# Design review: a nanobody against a DUF2089 domain-containing protein

The starting design is a nanobody that sets all three CDR loops against a mostly helical face of its target, a DUF2089 domain-containing protein. Every structure and outcome described here is computed, not measured.

Target: MIKEWNELTRLTGGAALVVERVRLAESGIAIEGEFAPPVLATLSAEDQVFIMAFIGAHGSIKDMERLFGISYPTVKNRLDKLANRLKMVEFEAMPRPAADSSKDVLEMLERGEISADEAVRRLE

Starting binder: EVQLVESGGGVVQPGGSLRLSCAASGFTLSLFNMYWYRQAAGIERELIASITVMGSTDYADSVKGRFTISRDNSENTMYLQMNSLRAEDTGLYYCVKQNPFLPPSDPNAYVWGQGTLVTVSS

Predicted structure:
Amino acid sequence: MIKEWNELTRLTGGAALVVERVRLAESGIAIEGEFAPPVLATLSAEDQVFIMAFIGAHGSIKDMERLFGISYPTVKNRLDKLANRLKMVEFEAMPRPAADSSKDVLEMLERGEISADEAVRRLE
Amino acid sequence: EVQLVESGGGVVQPGGSLRLSCAASGFTLSLFNMYWYRQAAGIERELIASITVMGSTDYADSVKGRFTISRDNSENTMYLQMNSLRAEDTGLYYCVKQNPFLPPSDPNAYVWGQGTLVTVSS
């Protein structure tokens, strides 16, 4: 019987793992070596479900509040913790969306796509 | 407004069956690990069944093979099917939600229902 991966992480208490042997499920071919599991596989099942819900909600924090029955700061705090855990993306270095850059805001104002009041709010 | 409401308890003869329900509101039940506990008079609460977010189940030895935990995501409800009931199964049955956003030592790390009474008597 094939058990869920998170049974391993629960049994090992979050210890760093090395995968030494895998078997292709249908063919039965075994591959032996020393493989590091991907960082996402090191997360708890609860955190994996949280991430899947975030993707399914298309990043809507309001939807996350509703789905999990928690507050906005609680969602934000969990996202920040996950971002730190998943250092591969380096969230601090990600640029703001182009629509929020000062050049883009000024071009939108010039084209009449936003009001002057809205432009001022975005440049603050 | 997070709530758990148990129902389905009652009086049953030994060897009989009951199905307990735990209706969840204010959150999506399938996103959390969920548990059934029971408490007999004068005894500490006993974990008897669990279901993980991935659907994996586990049981106390005292109920294994007789009790089945399940959930229905469309109804946001968890169930405990209890078969071959014994006098020792008499007690108050609670559904419990783990709050993964708090450490296990936090007194609010678990949210409990009010419980439903099961009495097994001849």

Numbering is sequential along each chain and follows no antibody scheme. In CDR1, Thr28 hydrogen bonds to the backbone of target Leu67, Leu31 and Phe32 meet a hydrophobic patch around target Phe68, and Asn33 hydrogen bonds to target Glu46. CDR2 rests Val53 on target Ala45 and Val49, and Met54 on target Glu4. CDR3 places Pro100 against target Glu46 and Phe101 against target Phe50 and Phe68. Each round mutates the best design so far, called the template.

## Round 1: F101W

Binder Phe101, which contacts target Phe50, Phe68, Ile70, Thr74 and Arg78, becomes tryptophan. The resulting complex is predicted to be about as tight as the template's. Tryptophan keeps these partners except Thr74, suggesting that the site accepts a larger ring without rewarding it. The template stays.

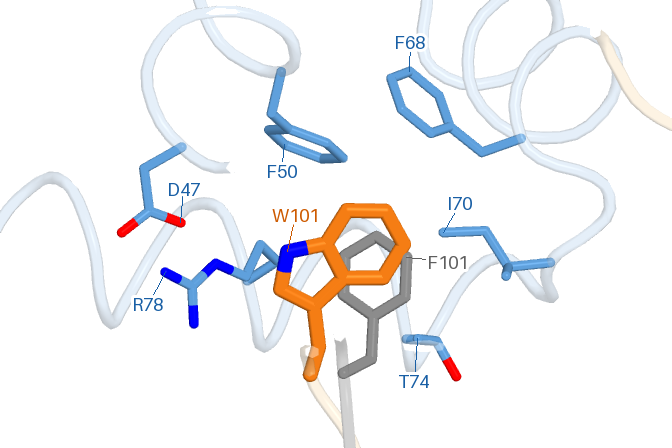
F101W among target Phe50, Phe68, Ile70, Thr74 and Arg78, with the old side chain gray, the new one orange and target residues blue. These views use one predicted model apiece and draw its polar contacts as dashes; the description keeps to bonds found in a majority of the models.

## Round 2: F101K

Lysine replaces the same binder ring beside target Phe50 and Phe68. Carrying F101K, the binder is predicted to bind far more weakly than the template, which is retained. No reliable pose emerges. A flexible, charged chain presumably suits this hydrophobic site poorly, especially near the positive target Arg78.

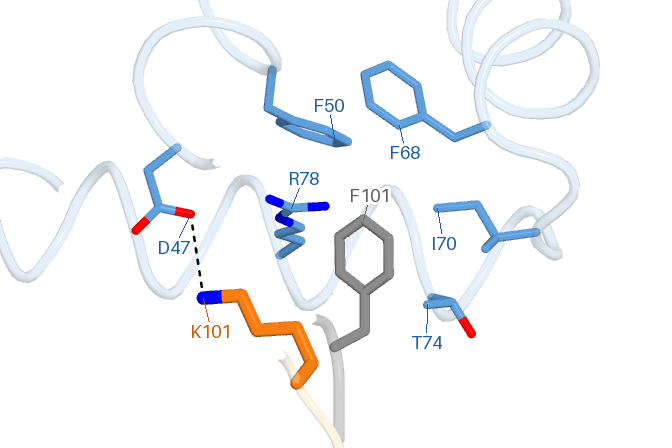
F101K with target Phe50, Phe68, Ile70 and Arg78.

## Round 3: V53L

Binder Val53, lying on target Ala45 and Val49, becomes leucine. V53L probably makes no difference to modelled binding and is not kept. Leucine holds the same contacts and also reaches target Glu46, so valine appears to cover the useful surface already.

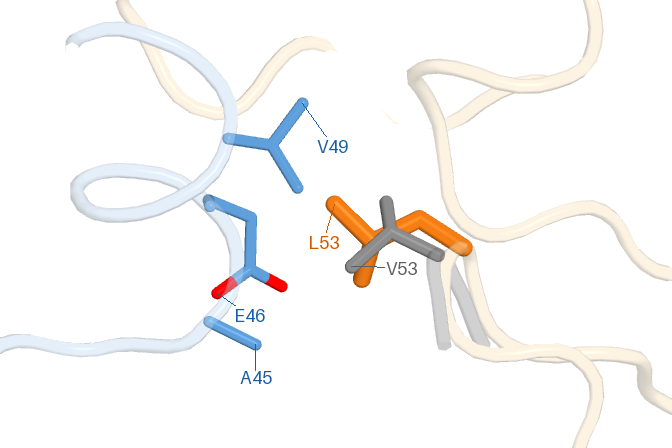
V53L beside target Ala45, Glu46 and Val49.

## Round 4: S30N

Binder Ser30, a CDR1 residue with no lasting target contact, becomes asparagine. The complex bearing S30N is expected to be about as tight as before, and the template stands. Asparagine finds no partner either, consistent with a harmless polar exchange outside the interface.

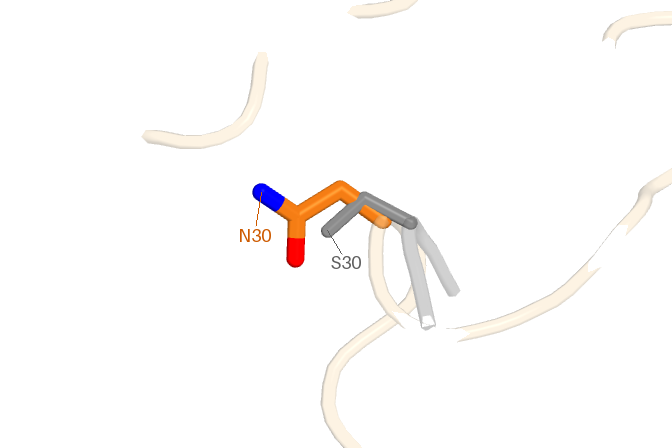
S30N, with no target residue near enough to draw.

## Round 5: G55N

Binder Gly55 in CDR2, which only grazes target Glu4, becomes asparagine. With G55N, the binder is essentially unchanged in predicted binding, so glycine stays. The added side chain makes no persistent contact and seems merely tolerated.

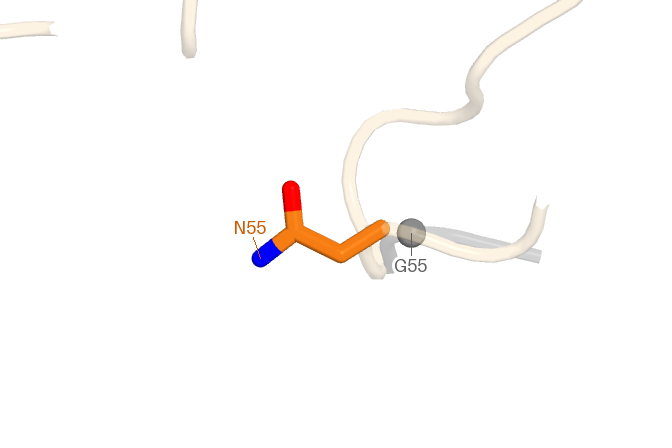
G55N, with no target residue in drawing range.

## Round 6: F27I, L31S, F32V and F101S

Binder Phe27 lightly touches target Arg66 through Gly69, while binder Leu31, Phe32 and Phe101 cluster around target Phe68. Together these mutations are predicted to impair binding severely, and all are discarded. The variant cannot be placed with confidence. Loss of hydrophobic surface is a plausible cause, although this round isolates no single mutation.

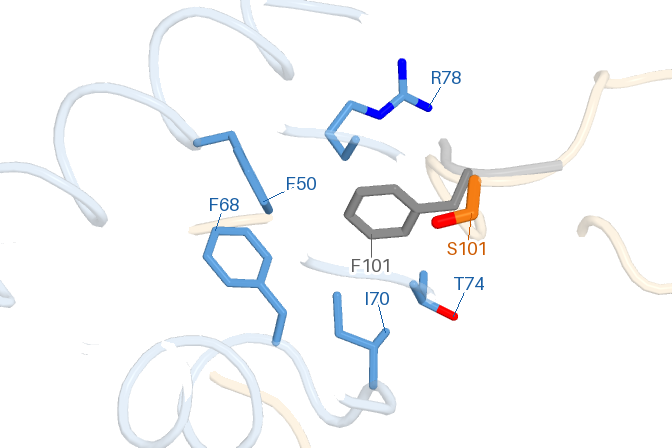
F101S, overlaid on the template's pose, with target Phe50, Phe68, Ile70 and Arg78.

## Round 7: F27Y

Binder Phe27, at the fringe of target Arg66 through Gly69, gains a hydroxyl. The complex bearing F27Y is predicted to be far looser than the template's, and phenylalanine stays. There is no dependable pose, so contacts cannot explain why such a small change costs so much.

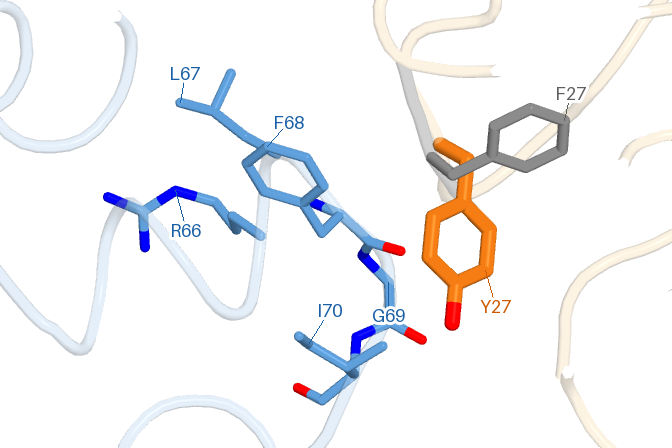
F27Y, overlaid on the template's pose, beside target Arg66 through Ile70.

## Round 8: F101N

Asparagine replaces binder Phe101 in its site against target Phe50, Phe68 and Ile70. Carrying F101N, the binder is greatly impaired in predicted binding, and the mutation is dropped. Its pose is uncertain. With tryptophan tolerated but lysine and asparagine disfavored, the site seems to need a large hydrophobic side chain.

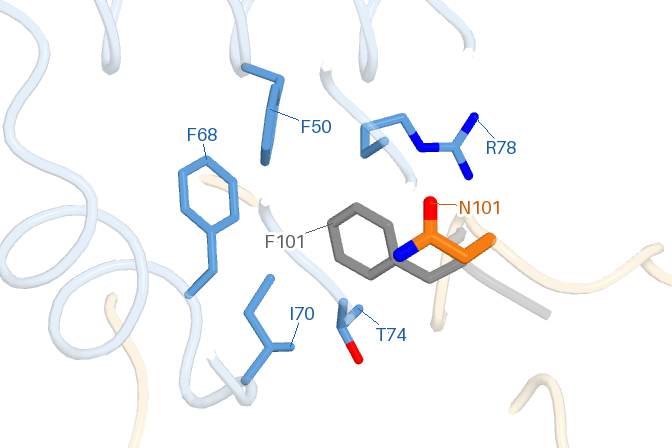
F101N, overlaid on the template's pose, with target Phe50, Phe68, Ile70 and Arg78.

## Round 9: F27S

Binder Phe27, which brushes target Arg66 through Gly69, shrinks to serine. F27S probably leaves computed binding unchanged and is not adopted. Serine has no steady partner, and binder Thr28 loses its backbone-to-backbone bond with target Leu67. New contacts may compensate, including a hydrogen bond from binder Asn99 to the backbone of target Phe68.

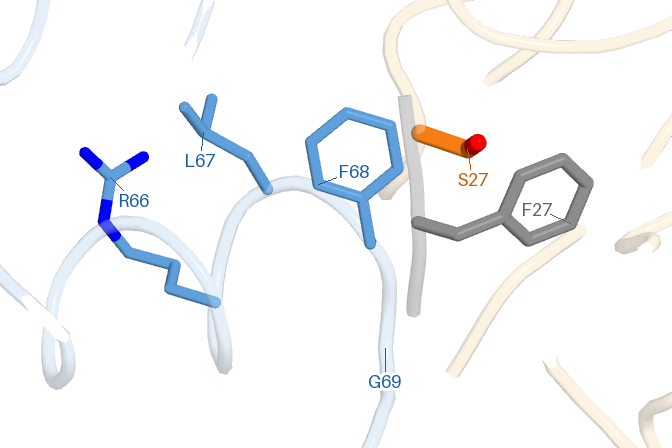
F27S beside target Arg66, Leu67, Phe68 and Gly69.

## Round 10: G55I

Binder Gly55, in marginal contact with target Glu4, becomes isoleucine. The modelled complex is looser than the template's, so glycine remains. Isoleucine gains no lasting contact. Since asparagine is tolerated, the cost may come from a beta-branched side chain straining the loop or leaving hydrophobic surface exposed.

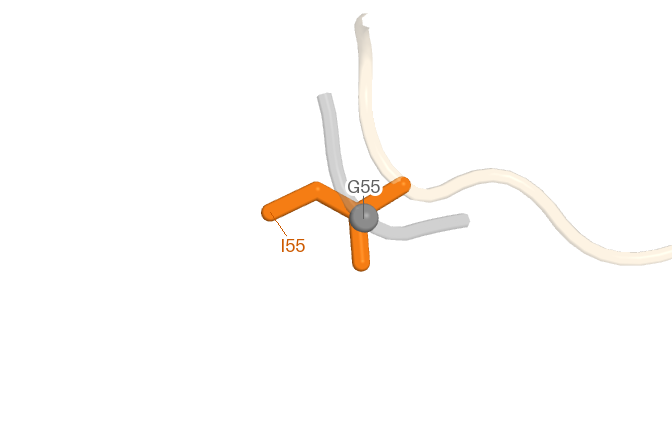
G55I, with no target residue close enough to show.

## Round 11: F27W

Binder Phe27, skimming target Arg66 through Gly69, grows to tryptophan. With F27W, the binder is predicted to bind about as well as the template, which stays. As with serine, the side chain lacks a steady partner, and binder Asn99 gains a hydrogen bond as Thr28 loses one. Size alone therefore seems unable to explain the tyrosine result.

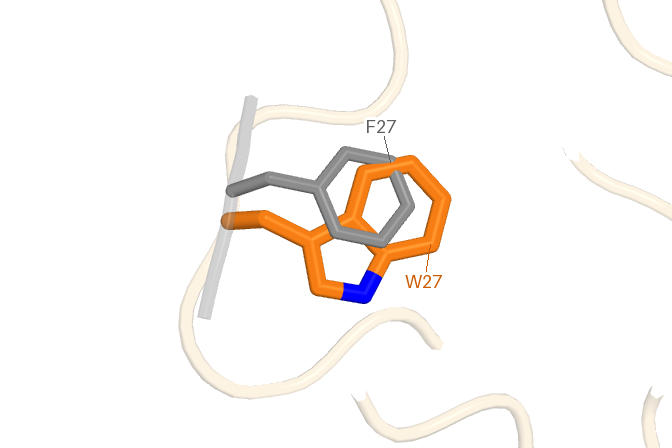
F27W, with the template overlaid on the new pose and no target residue near enough to draw.

## Round 12: T52F

Binder Thr52 in CDR2, which just reaches target Glu4, becomes phenylalanine. T52F is predicted to improve binding and joins the template. The ring lies against target Arg10, while binder Met54 now meets target Val49 and Met52, and binder Ser56 meets target Glu7. Aromatic faces pair well with arginine's flat, charged group, so the gain may reflect both this contact and a better seated CDR2.

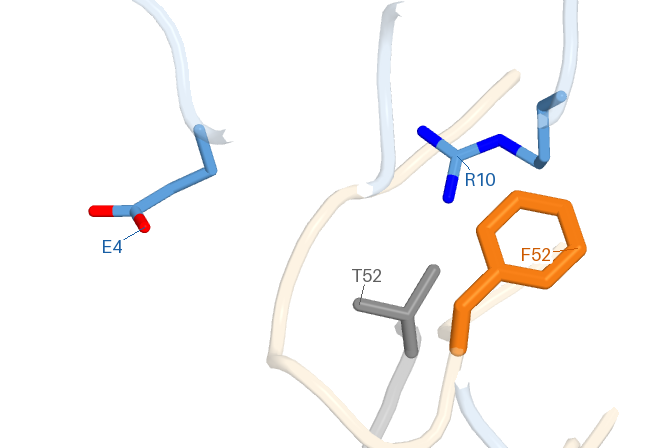
T52F with target Glu4 and Arg10.

## Round 13: T28R, M54F, S56D and Q98Y

In the template, Thr28 bonds to target Leu67, and Met54 lies on target Val49 and Met52. Binder Ser56 touches target Glu7 and hydrogen bonds to target Arg10, while binder Gln98 grazes target Glu46. The complex bearing all four mutations is predicted to be tighter, and this design becomes the template.

Binder Phe54 spreads across target Asn6, Ala45, Gln48, Val49 and Met52. Binder Asp56 forms a salt bridge with target Arg10, though it sits near the like charge of Glu7. Elsewhere on the binder, Arg28 keeps the backbone pairing, Tyr98 has no steady contact, and Phe101 loses target Ile70 and Thr74. The broader packing of Phe54 is a plausible contributor, but this round cannot apportion credit.

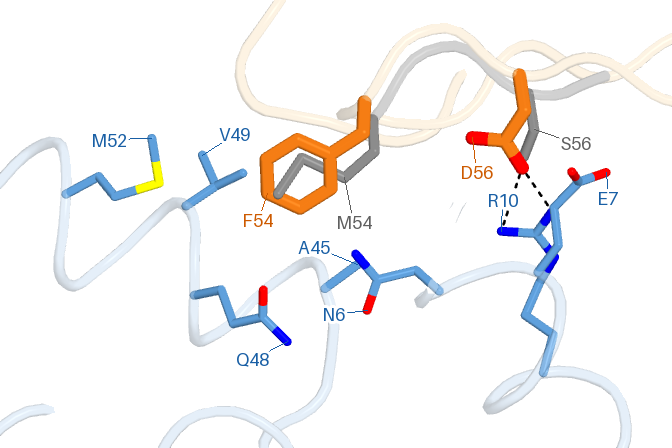
M54F and S56D with target Asn6, Glu7, Arg10, Ala45, Gln48, Val49 and Met52.

## Round 14: S30I

Binder Ser30, still without a stable target partner, becomes isoleucine. Carrying S30I, the binder is weaker in predicted binding than the template, so serine stays. Isoleucine also lacks a partner, but binder Arg28 loses its backbone bond to target Leu67, and binder Phe27 comes off target Phe68. A branched hydrophobe may disturb CDR1 where asparagine does not, outweighing new CDR3 contacts with target Phe68 and Ile70.

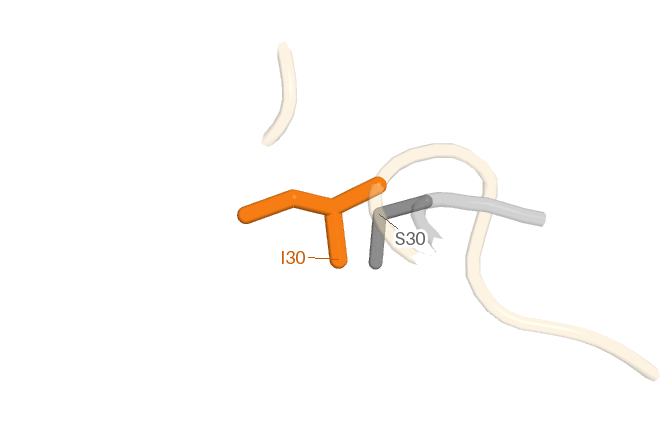
S30I, with no target residue in drawing range.

## Round 15: D56S

Binder Asp56, salt bridged to target Arg10 and close to target Glu7, reverts to serine. D56S probably makes no difference to predicted binding, and the template keeps aspartate. Serine hydrogen bonds to Arg10 and still touches Glu7. Losing the salt bridge may be offset by relief from repulsion, and S56D seems unlikely to account for the gain in round 13.

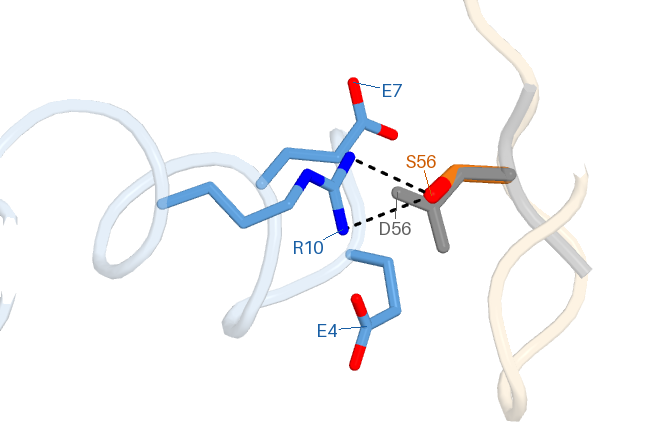
D56S with target Glu4, Glu7 and Arg10.

## Round 16: L31V

Binder Leu31, which spans target Val49, Leu67 and Phe68, shortens to valine. The complex with L31V is computed to be looser than the template's, and leucine is retained. Valine keeps Val49 and Phe68 but misses Leu67, suggesting that leucine's reach is needed to cover the patch.

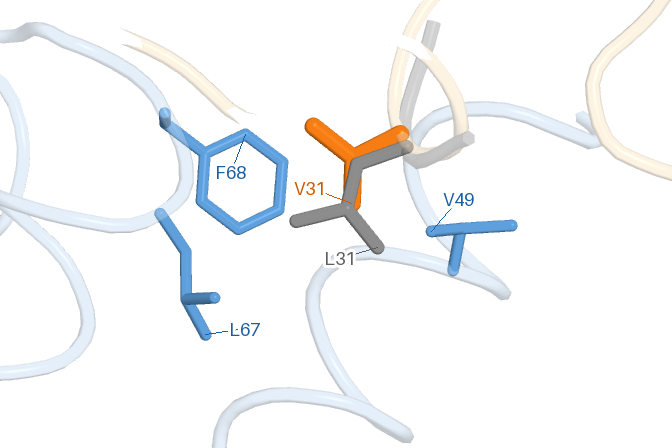
L31V against target Val49, Leu67 and Phe68.

## Round 17: F54I

Isoleucine replaces binder Phe54, which covers target Asn6, Ala45, Gln48, Val49 and Met52. F54I is expected to impair binding severely and is set aside. No trustworthy pose results. Since methionine serves in earlier templates, the site probably calls for length or a flat ring, and isoleucine offers neither.

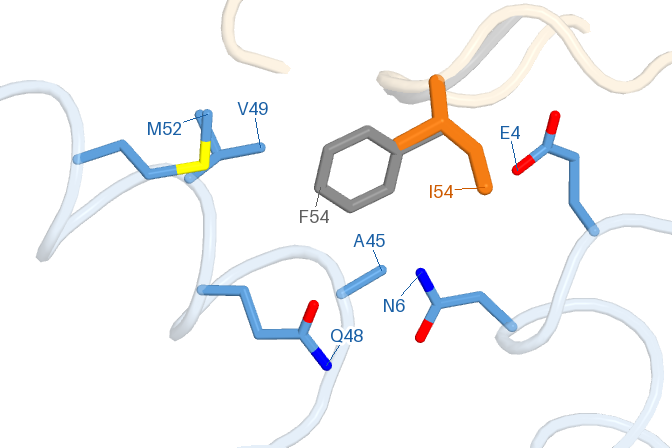
F54I, overlaid on the template's pose, with target Asn6, Ala45, Gln48, Val49 and Met52.

## Round 18: N33T

Binder Asn33, hydrogen bonded to target Glu46, becomes threonine. Carrying N33T, the binder is improved in predicted binding over the template, and the mutation is kept. Threonine preserves the bond, and binder Phe101 regains target Ile70 and Thr74. The shorter donor may let CDR3 settle more fully into its site.

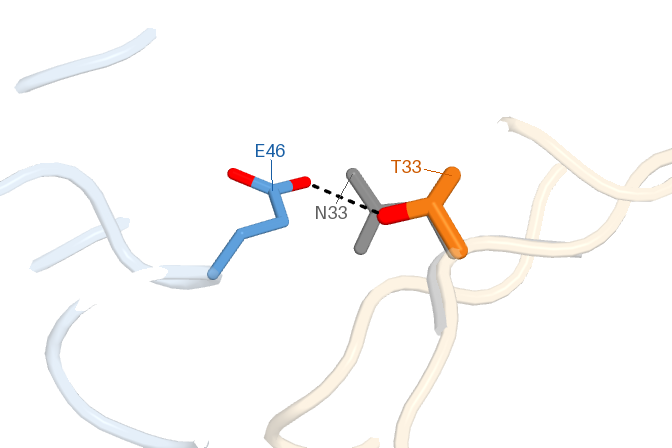
N33T beside target Glu46, with the preceding template overlaid on the new pose.

## The resulting design

The best design overall comes from round 18 and carries T28R, N33T, T52F, M54F, S56D and Q98Y. It is predicted to bind far better than the starting design. In its confidently modelled interface, binder Tyr98 also rests on target Glu46, and binder Leu102 on target Glu113 and Ile114.

Final binder: EVQLVESGGGVVQPGGSLRLSCAASGFRLSLFTMYWYRQAAGIERELIASIFVFGDTDYADSVKGRFTISRDNSENTMYLQMNSLRAEDTGLYYCVKYNPFLPPSDPNAYVWGQGTLVTVSS

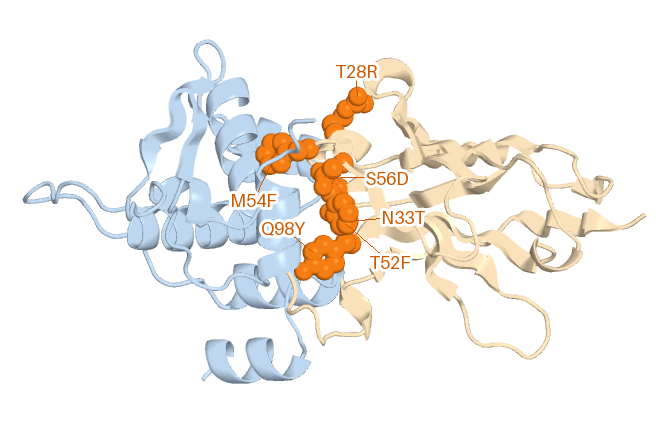
The final complex, with the target pale blue, the binder pale orange and side chains that differ from the start as orange spheres.

## What this target wants

The predictions favor hydrophobic coverage of the surface around target Val49, Phe50, Leu67 and Phe68. On the binder, that means an aromatic ring at 101, phenylalanine at 54 and leucine at 31, supported by Phe32 and valine or leucine at 53. They also favor a ring at binder position 52 against target Arg10 and a short hydrogen bond donor at 33 for target Glu46. Binder position 28 pairs with target Leu67 through its backbone as either threonine or arginine, and 56 accepts serine or aspartate.

The predictions disfavor lysine or asparagine at binder position 101, shorter beta-branched side chains at 31 and 54, and, for unexplained reasons, tyrosine at 27. They also argue against isoleucine at 30 and 55, where small or polar residues fare better even without a steady target contact.